Antibody substitutions at a polar site on an ArsR-type protein

A protein surface rich in glutamates and amides is comfortable in water, so a binder has to compensate each polar group it covers. That was the problem posed by this site on an HTH arsR-type domain-containing protein from Bacillota, where such groups lay across helices, strands and loops. All structures and outcomes described here were computed, and none was measured in an experiment.

The target sequence was: MEVKTDAHKAYMIQKAQLIKAMAHPIRLCVLDELIQNGEKNVSQINDCMGVSQSNLSQHLSKLRDLGIVESTKLGNQIYYRCEREDVIAIVNVIMRGER

The starting antibody Fv was: VH: EVQLVESGGGLVQPGGSLRLSCAASGLILLNALMRWVRQAPGKGLEWVSLIIGRRNIKYADSVKGRFIISRHNSKNILYLQMNSLRAEDTAVYFCARQIGKGALDVWGQGTAVTVSA VL: DIQLTQSPSFLSASVGDRVTITCRASQGVEDWLAWYQQKPGRAPKLLIYAASTLQSGVPSRFSGSGSGTVFTLTISSLQPEDFATYYCQQSLLGLITFGQGTKLEIK

The two are predicted to dock like this:
């Protein structure tokens, strides 16, 4: 019981933090775009929810800081991608018609 | 527990076509990052193709326009349709699952393709 | 395209030796580098990913180091089962390239 409680608590905290990070219309749209269409920079994503590039950049930075997306620099631009199997699975389930 | 089994290799003439299959167990291909990698006899490894999700598909320049990667989600089978085959396509073809930072942690045993007259 | 050059291409060593293989990238790949072991007639086996992270089930005598453009794979005490060909791999831009391989043989 005690061993289960400590490891179980840490596991639940970790999973809750993932769901919390995804629980936003802009971040969910961005994740689906990156998963289904490949890596993109901010200007290539800008039709998600009709928001500014600076607002999109803030959401992308949050997802990157949490380890949900990765970024690489190519020339003068930063490209983002989502390659976590657990995130892909959640997005695929939530977006049902996207299978 | 995760297993990948390639099939469909064989002998084919130049200009011919062949479809490779990769049957997966212990993972759901729709949610995975999958690659094809080949190895010519006595040579090193060469990446061929990638599929993630529905539309994130990439090809090596050497096969672009001739090879088509695809996935049957309910059967959990990955495919590589190889058209307009050339002698330089002769290789053992592997399917592999990608994990973080692009590493390939699970590989099939490979299926051999020979392109000769 | 990012090219990977391994050195040496061929290495002869004895059981118990410390072996180092170098992989040099034509441009920086950060830590997006992996190492594989391949025996004849077999699929490659992942040893190291993210430059220095040991894959589960791989003996601790294997280690990886480096970042950017120069990376090393080290086997601290060579065992009989370690005679194989070794490949480095980068994937920074989603396009994978492999080094040409290093064949490690018994002396």
């Amino acid at each position: 019981m005690e061993v289960k409680t400590d490891a179980h608590k840490a596991y639940m905290i970790q999973k809750a933090q993932l769901i919390k990070a995804m629980a936003h219309p802009i971040r969910l749209c961005v994740l689906d775009e990156l998963i289904q269409n490949g890596e993109k920079n901010v200007s290539q994503i800008n039709d998600c929810m009709g928001v500014s590039q600076s607002n999109l950049s803030q959401h992308l930075s949050k997802l990157r800081d949490l380890g949900i997306v990765e970024s690489t620099k190519l020339g003068n631009q930063i490209y983002y991608r989502c390659e976590r199997e657990d995130v892909i699975a959640i997005v695929n389930v939530i977006m049902r018609g996207e299978r | 527990e995760v297993q990948l089994v390639e099939s469909g290799g064989g002998l084919v003439q130049p200009g011919g076509s062949l479809r490779l299959s990769c049957a997966a167990s212990g993972l759901i291909l729709l949610n995975a990052l999958m690659r094809w990698v080949r190895q010519a006899p006595g040579k090193g490894l060469e990446w061929v193709s990638l599929i993630i999700g529905r539309r994130n598909i990439k090809y090596a320049d050497s096969v672009k326009g001739r090879f088509i990667i695809s996935r049957h989600n309910s059967k959990n089978i990955l495919y590589l349709q190889m058209n307009s085959l050339r002698a330089e396509d002769t290789a053992v073809y592997f399917c592999a699952r990608q994990i973080g930072k692009g590493a390939l942690d699970v590989w099939g045993q490979g299926t051999a393709v020979t392109v000769s007259a | 395209d990012i090219q990977l050059t391994q050195s040496p291409s061929f290495l002869s060593a004895s059981v118990g030796d410390r072996v180092t293989i170098t992989c040099r990238a034509s441009q920086g790949v950060e830590d997006w580098l992996a190492w594989y072991q391949q025996k004849p007639g077999r699929a490659p086996k992942l040893l190291i990913y993210a430059a220095s992270t040991l894959q589960s089930g791989v003996p601790s005598r294997f280690s990886g180091s480096g970042s950017g453009t120069v990376f090393t794979l080290t086997i601290s005490s060579l065992q009989p089962e370690d005679f194989a060909t070794y490949y480095c791999q980068q994937s920074l831009l989603g396009l994978i390239t492999f080094g040409q391989g290093t064949k490690l043989e018994i002396k």

Numbering ran sequentially along each chain, without an antibody scheme. Antibody residues carry the label heavy or light, and all others belong to the target. Each step was compared with the baseline, the best design up to that point.

The first step put methionine in place of heavy Ile52, phenylalanine in place of heavy Asn56 and isoleucine in place of heavy Lys101, and it ranked far lower. The original residues had touched Glu83, made a backbone hydrogen bond with Gln36 and formed a salt bridge with Glu70, respectively. The variant could not be placed reliably, so its own contacts were unknown.

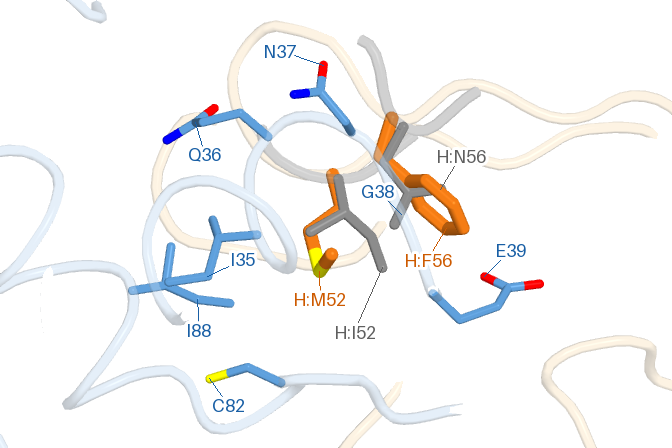
Phenylalanine in place of heavy Asn56 and methionine in place of heavy Ile52 are overlaid on the earlier pose near Gln36 and Ile88, with old side chains gray, new ones orange and target residues blue. These views use one predicted model apiece and draw its polar contacts as dashes; the description keeps to bonds found in a majority of the models.

With isoleucine in place of heavy Lys58 and valine in place of light Leu93, step two also ranked far lower. The lysine had paired with Glu39 and the leucine had rested against Leu74. Losing either charge or reach could have mattered, but again no dependable pose emerged.

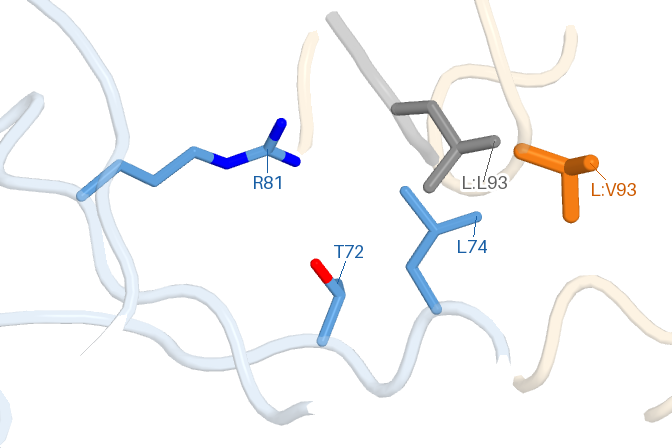
Valine in place of light Leu93 is overlaid on the earlier pose near Thr72, Leu74 and Arg81.

Step three put phenylalanine in place of light Trp32 and serine in place of light Gly94, and the modelled interaction got stronger. The smaller CDR-L1 ring kept Arg81 and traded Glu70 for Thr72. In CDR-L3, where glycine had only grazed Arg81, serine hydrogen-bonded to Glu39 through both backbone and hydroxyl. Light Glu30 also reached Thr72 and Lys73, and CDR-H2 rearranged its bonds, so no single cause stood out. Both substitutions were carried forward.

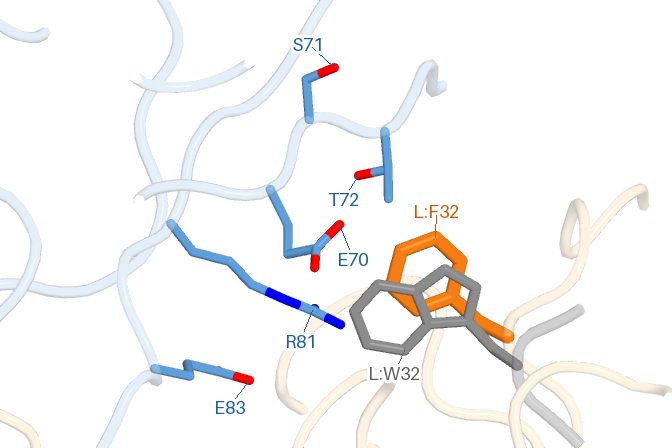
Phenylalanine in place of light Trp32 is shown with Glu70, Thr72 and Arg81.

Phenylalanine in place of heavy Leu30 and glycine in place of light Ser91, in step four, were expected to hurt. Their backbone bonds to Asn92 and Arg81 survived, and the ring added packing against Asn92. Heavy Lys101, however, lost its salt bridge with Glu70, which may have outweighed that gain.

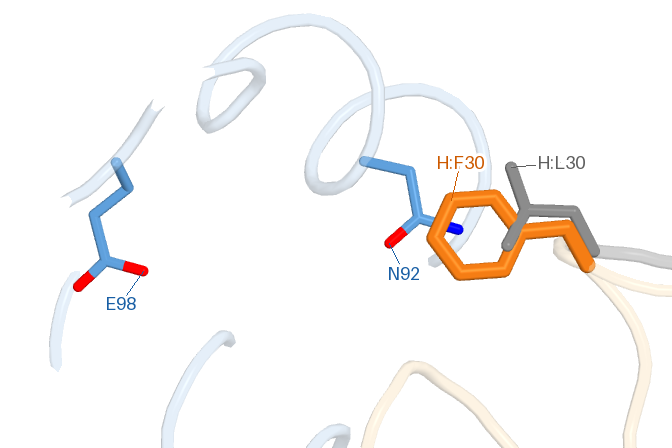
Phenylalanine in place of heavy Leu30 is shown with Asn92 and Glu98.

Step five put lysine in place of both heavy Leu33 and heavy Gln98, with tyrosine in place of light Ser91, and it ranked far lower. Both lysines formed salt bridges with Glu83, replacing leucine's packing against Glu83 and Ile88 and glutamine's hydrogen bond to Glu83. The tyrosine lost serine's backbone bond to Arg81. Perhaps the new ion pairs could not repay the cost of stripping water from their charges.

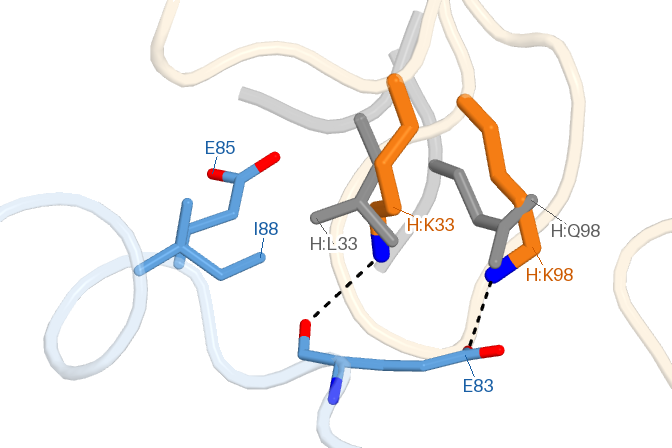
Lysines in place of heavy Leu33 and heavy Gln98 are shown with Glu83, Glu85 and Ile88.

In step six, glutamate in place of heavy Arg55, aspartate in place of heavy Asn56 and tryptophan in place of light Phe32 made the modelled interaction much weaker. The two heavy residues had held Gln36, and the phenylalanine had lain against Thr72 and Arg81. No trustworthy pose remained. Since the starting design had accommodated tryptophan, the added negative charge near an acidic surface was the likelier cause of that loss.

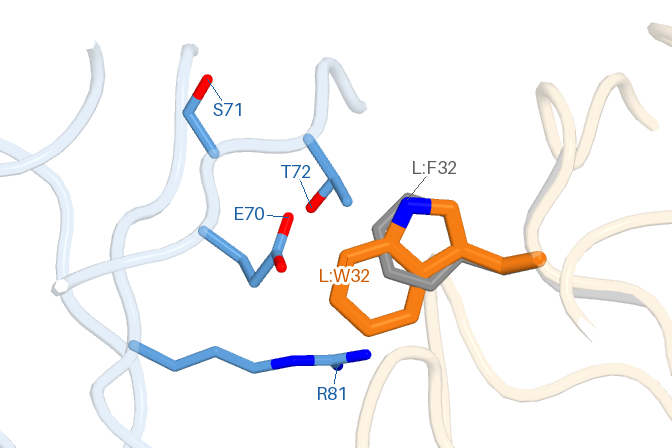
Tryptophan in place of light Phe32 is overlaid on the earlier pose near Glu70, Thr72 and Arg81.

Step seven, isoleucine in place of heavy Arg55 and methionine in place of light Leu93, left the ranking about level. Isoleucine lay against Gln36 as arginine had. Methionine kept Glu39 and Tyr79 and reached Leu74, but lost a backbone bond to Arg81, possibly an even trade. The baseline stood.

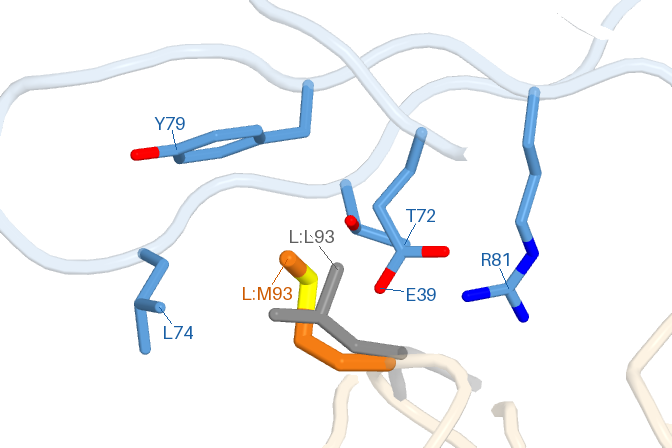
Methionine in place of light Leu93 is shown with Glu39, Leu74 and Tyr79.

Step eight combined tyrosine in place of heavy Leu30, arginine in place of heavy Leu33 and glycine in place of heavy Arg54, and it ranked far lower. Tyrosine exchanged a backbone bond to Asn92 for packing against Asn92 and Glu98, while glycine preserved the backbone bond to Gln36. Arginine paired with Glu83 but gave up Ile88, as lysine had, hinting that this partly nonpolar spot suited an uncharged side chain.

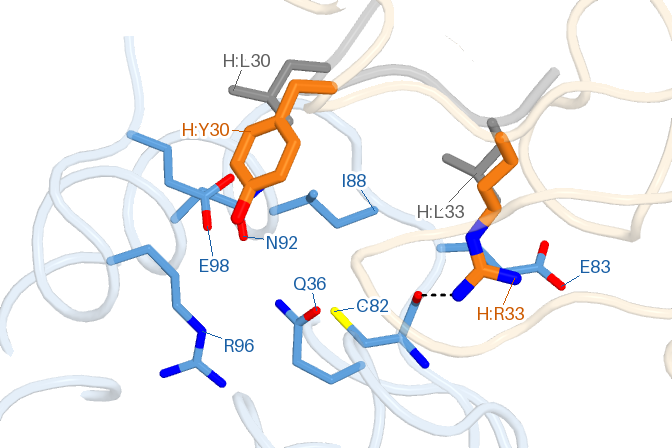
Arginine in place of heavy Leu33 and tyrosine in place of heavy Leu30 are shown with Glu83, Ile88 and Asn92.

Glutamine in place of light Glu30 and alanine in place of light Ser91, in step nine, were expected to help. Glutamine still touched Thr72 and bonded to the Lys73 backbone, and alanine kept the backbone bond to Arg81. Elsewhere, heavy Arg54 gained packing against Glu98, and light Leu93 against Leu74. Making the same bonds without a charge or a hydroxyl may have lowered the cost of shedding water. Both substitutions joined the baseline.

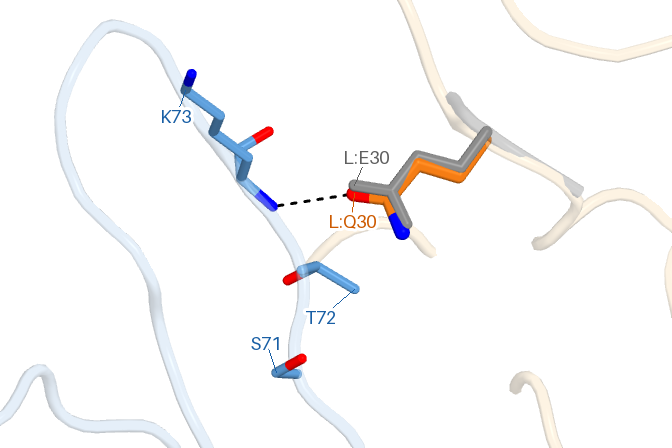
Glutamine in place of light Glu30 is shown with Ser71, Thr72 and Lys73.

Step ten put phenylalanine in place of heavy Leu27, valine in place of heavy Ile28 and isoleucine in place of heavy Lys58, and the modelled interaction got weaker. These positions made little contact before or after, so the harm seemed indirect. Heavy Leu33 left Ile88, and heavy Lys101 lost its salt bridge with Glu70 as the CDR-H3 backbone bonded to Glu83.

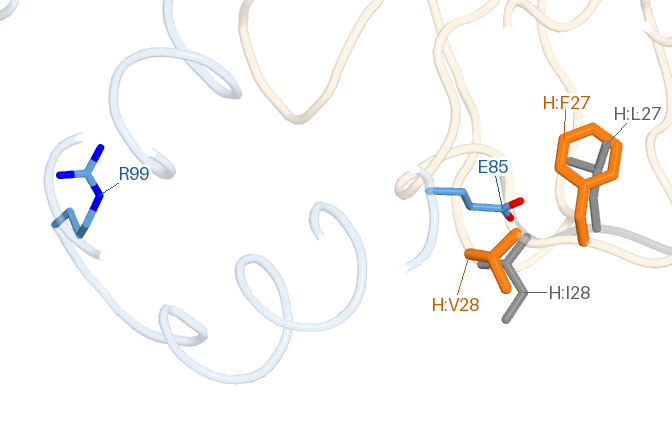
Valine in place of heavy Ile28 and phenylalanine in place of heavy Leu27 are shown with Glu85.

Isoleucine in place of heavy Leu33 and arginine in place of heavy Lys101 made little predicted difference in step eleven. Isoleucine still covered Glu83 and Ile88, and arginine maintained the salt bridge with Glu70, though without lysine's packing. Each conserved the local chemistry, and the baseline was unchanged.

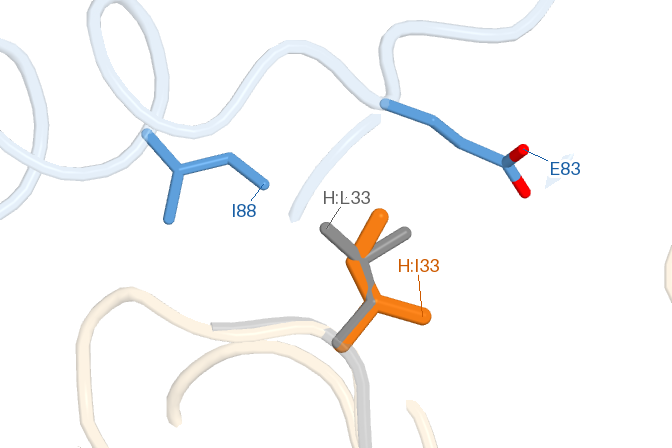
Isoleucine in place of heavy Leu33 is shown with Glu83 and Ile88.

Step twelve combined isoleucine in place of heavy Leu33, tyrosine in place of heavy Arg54 and arginine in place of light Leu95, and it ranked higher. Tyrosine gave up a salt bridge with Glu98 but settled against Gln36, keeping the backbone bond there. Isoleucine matched leucine's contacts, and light position 95 had no lasting contact either way. A ring lying against an amide was a plausible benefit, although no variant isolated it. All three substitutions were carried forward.

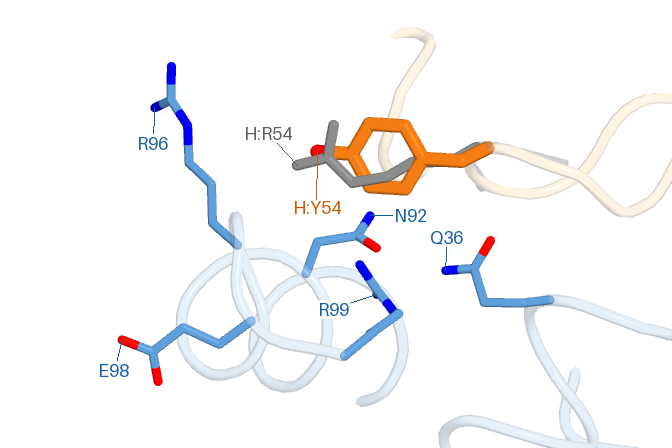
Tyrosine in place of heavy Arg54 is shown with Gln36, Arg96 and Glu98.

With aspartate in place of heavy Asn31 and glutamine in place of heavy Asn56, step thirteen ranked about the same. Aspartate retained Ala89 and Asn92, while the longer glutamine kept the bonds to Ile35 and Gln36 and spread onto Asn37 and Gly38. Heavy Lys58 also paired with Glu39. The extra contacts brought no evident gain, and neither substitution was kept.

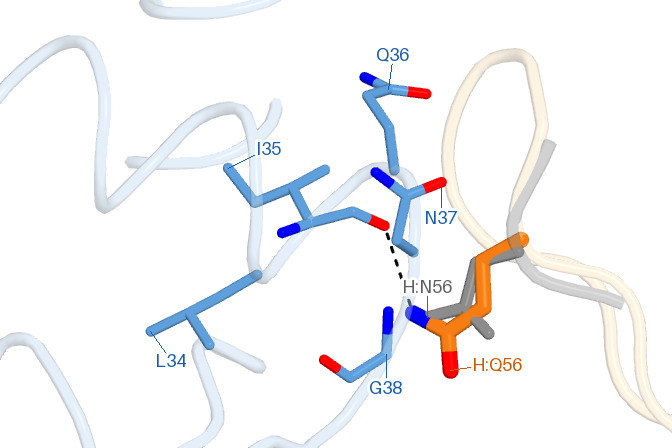
Glutamine in place of heavy Asn56 is shown with Ile35, Gln36, Asn37 and Gly38.

Step fourteen, glutamine in place of heavy Ile28 and glutamate in place of heavy Ala32, was expected to hurt badly. The glutamine, like the isoleucine, made no stable contact. Alanine had just brushed Glu85, whereas glutamate set a negative charge beside it, and heavy Arg97 lost its salt bridge there. Repulsion was the likely explanation.

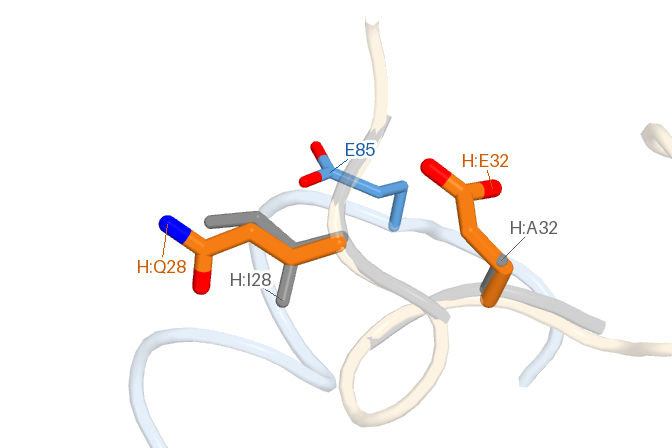
Glutamate in place of heavy Ala32 and glutamine in place of heavy Ile28 are shown with Glu85.

In step fifteen, leucine in place of heavy Arg55 and isoleucine in place of light Phe32 made the modelled interaction far weaker. Leucine kept the Gln36 contacts and removed a positive charge near Arg99. Isoleucine, though, only skimmed the strands where the ring had covered Glu70 and Thr72, and heavy Lys101 lost its Glu70 salt bridge. That patch appeared to need a broad, flat side chain.

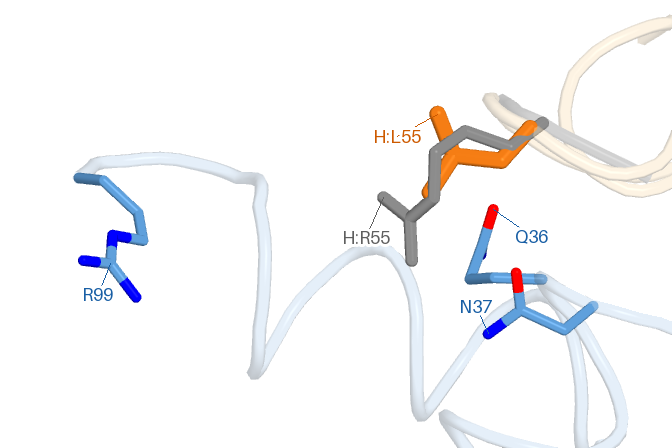
Leucine in place of heavy Arg55 is shown with Gln36, Asn37 and Arg99.

Step sixteen put phenylalanine in place of heavy Leu30 and leucine in place of light Gln30, and it ranked far lower. The ring again added packing against Asn92. Leucine could not reproduce glutamine's hydrogen bond to the Lys73 backbone and also left Thr72. Light Phe32 lost Thr72, light Leu93 lost Tyr79 and heavy Tyr54 lost its Gln36 packing, suggesting a wider loosening.

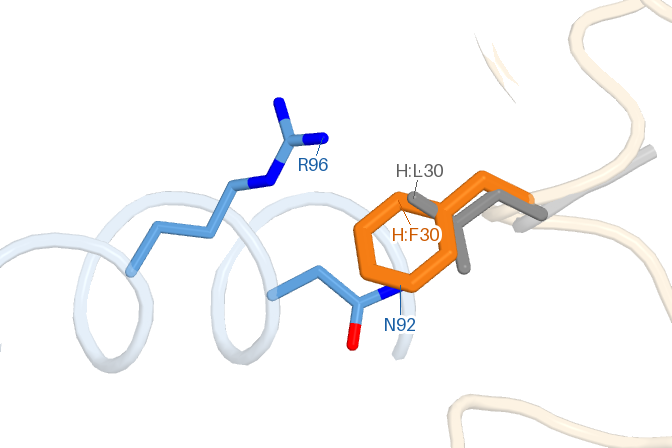
Phenylalanine in place of heavy Leu30 is shown with Asn92 and Arg96.

Glutamate in place of heavy Gly53 and phenylalanine in place of light Leu92, in step seventeen, were expected to hurt greatly. Where glycine had hardly met Gln36, glutamate pressed against Ile35 and Ile88, bonded to Gln36 and Asn92 and paired with Arg96. Yet it sat near Asp32, and heavy Tyr54 shifted from Gln36 to Glu98. Phenylalanine gained Leu74 but lost a backbone bond to Thr72. Crowding and repulsion may have outweighed the new contacts.

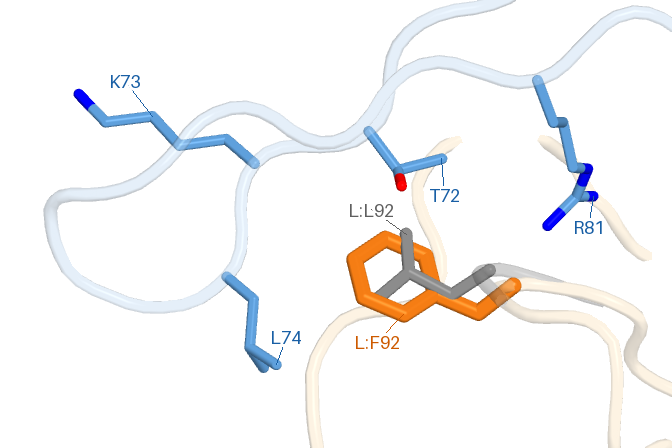
Phenylalanine in place of light Leu92 is shown with Thr72, Leu74 and Arg81.

The best design was therefore that of step twelve, which included the substitutions from steps three and nine. It ranked far higher than the start, and its interface was predicted with confidence.

Its sequence was: VH: EVQLVESGGGLVQPGGSLRLSCAASGLILLNAIMRWVRQAPGKGLEWVSLIIGYRNIKYADSVKGRFIISRHNSKNILYLQMNSLRAEDTAVYFCARQIGKGALDVWGQGTAVTVSA VL: DIQLTQSPSFLSASVGDRVTITCRASQGVQDFLAWYQQKPGRAPKLLIYAASTLQSGVPSRFSGSGSGTVFTLTISSLQPEDFATYYCQQALLSRITFGQGTKLEIK

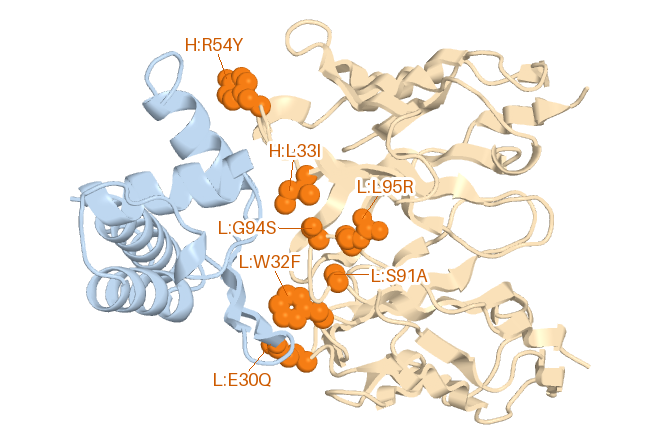
The whole final complex is shown with the target pale blue, the binder pale orange and the side chains that differ from the start as orange spheres.

On the heavy chain, the predictions favored an aliphatic residue at position 33 against Glu83 and Ile88, with neutral heavy Gln98 bonding to Glu83. They favored positive charges at heavy 97 and 101, facing Glu85 and Glu70. Heavy 54 to 56 held Gln36 through their backbones, with tyrosine at heavy 54 in the best design, while heavy 30 and 31 hydrogen-bonded to Asn92.

On the light chain, they favored an amide at position 30 for the Lys73 backbone and phenylalanine at 32 over Glu70 and Thr72. In CDR-L3, they favored light Ala91 and Leu92 with backbone bonds to Arg81, a nonpolar light 93 against Tyr79, and a hydroxyl at light 94 for Glu39.

The predictions disfavored designs with a positive charge at heavy 33, glutamate at heavy 32 or 53, an aromatic ring at heavy 30, or an aliphatic side chain at light 30 or 32. Because substitutions always came in groups, each preference remained an inference, but new contacts repeatedly failed to make up for established ones that were lost.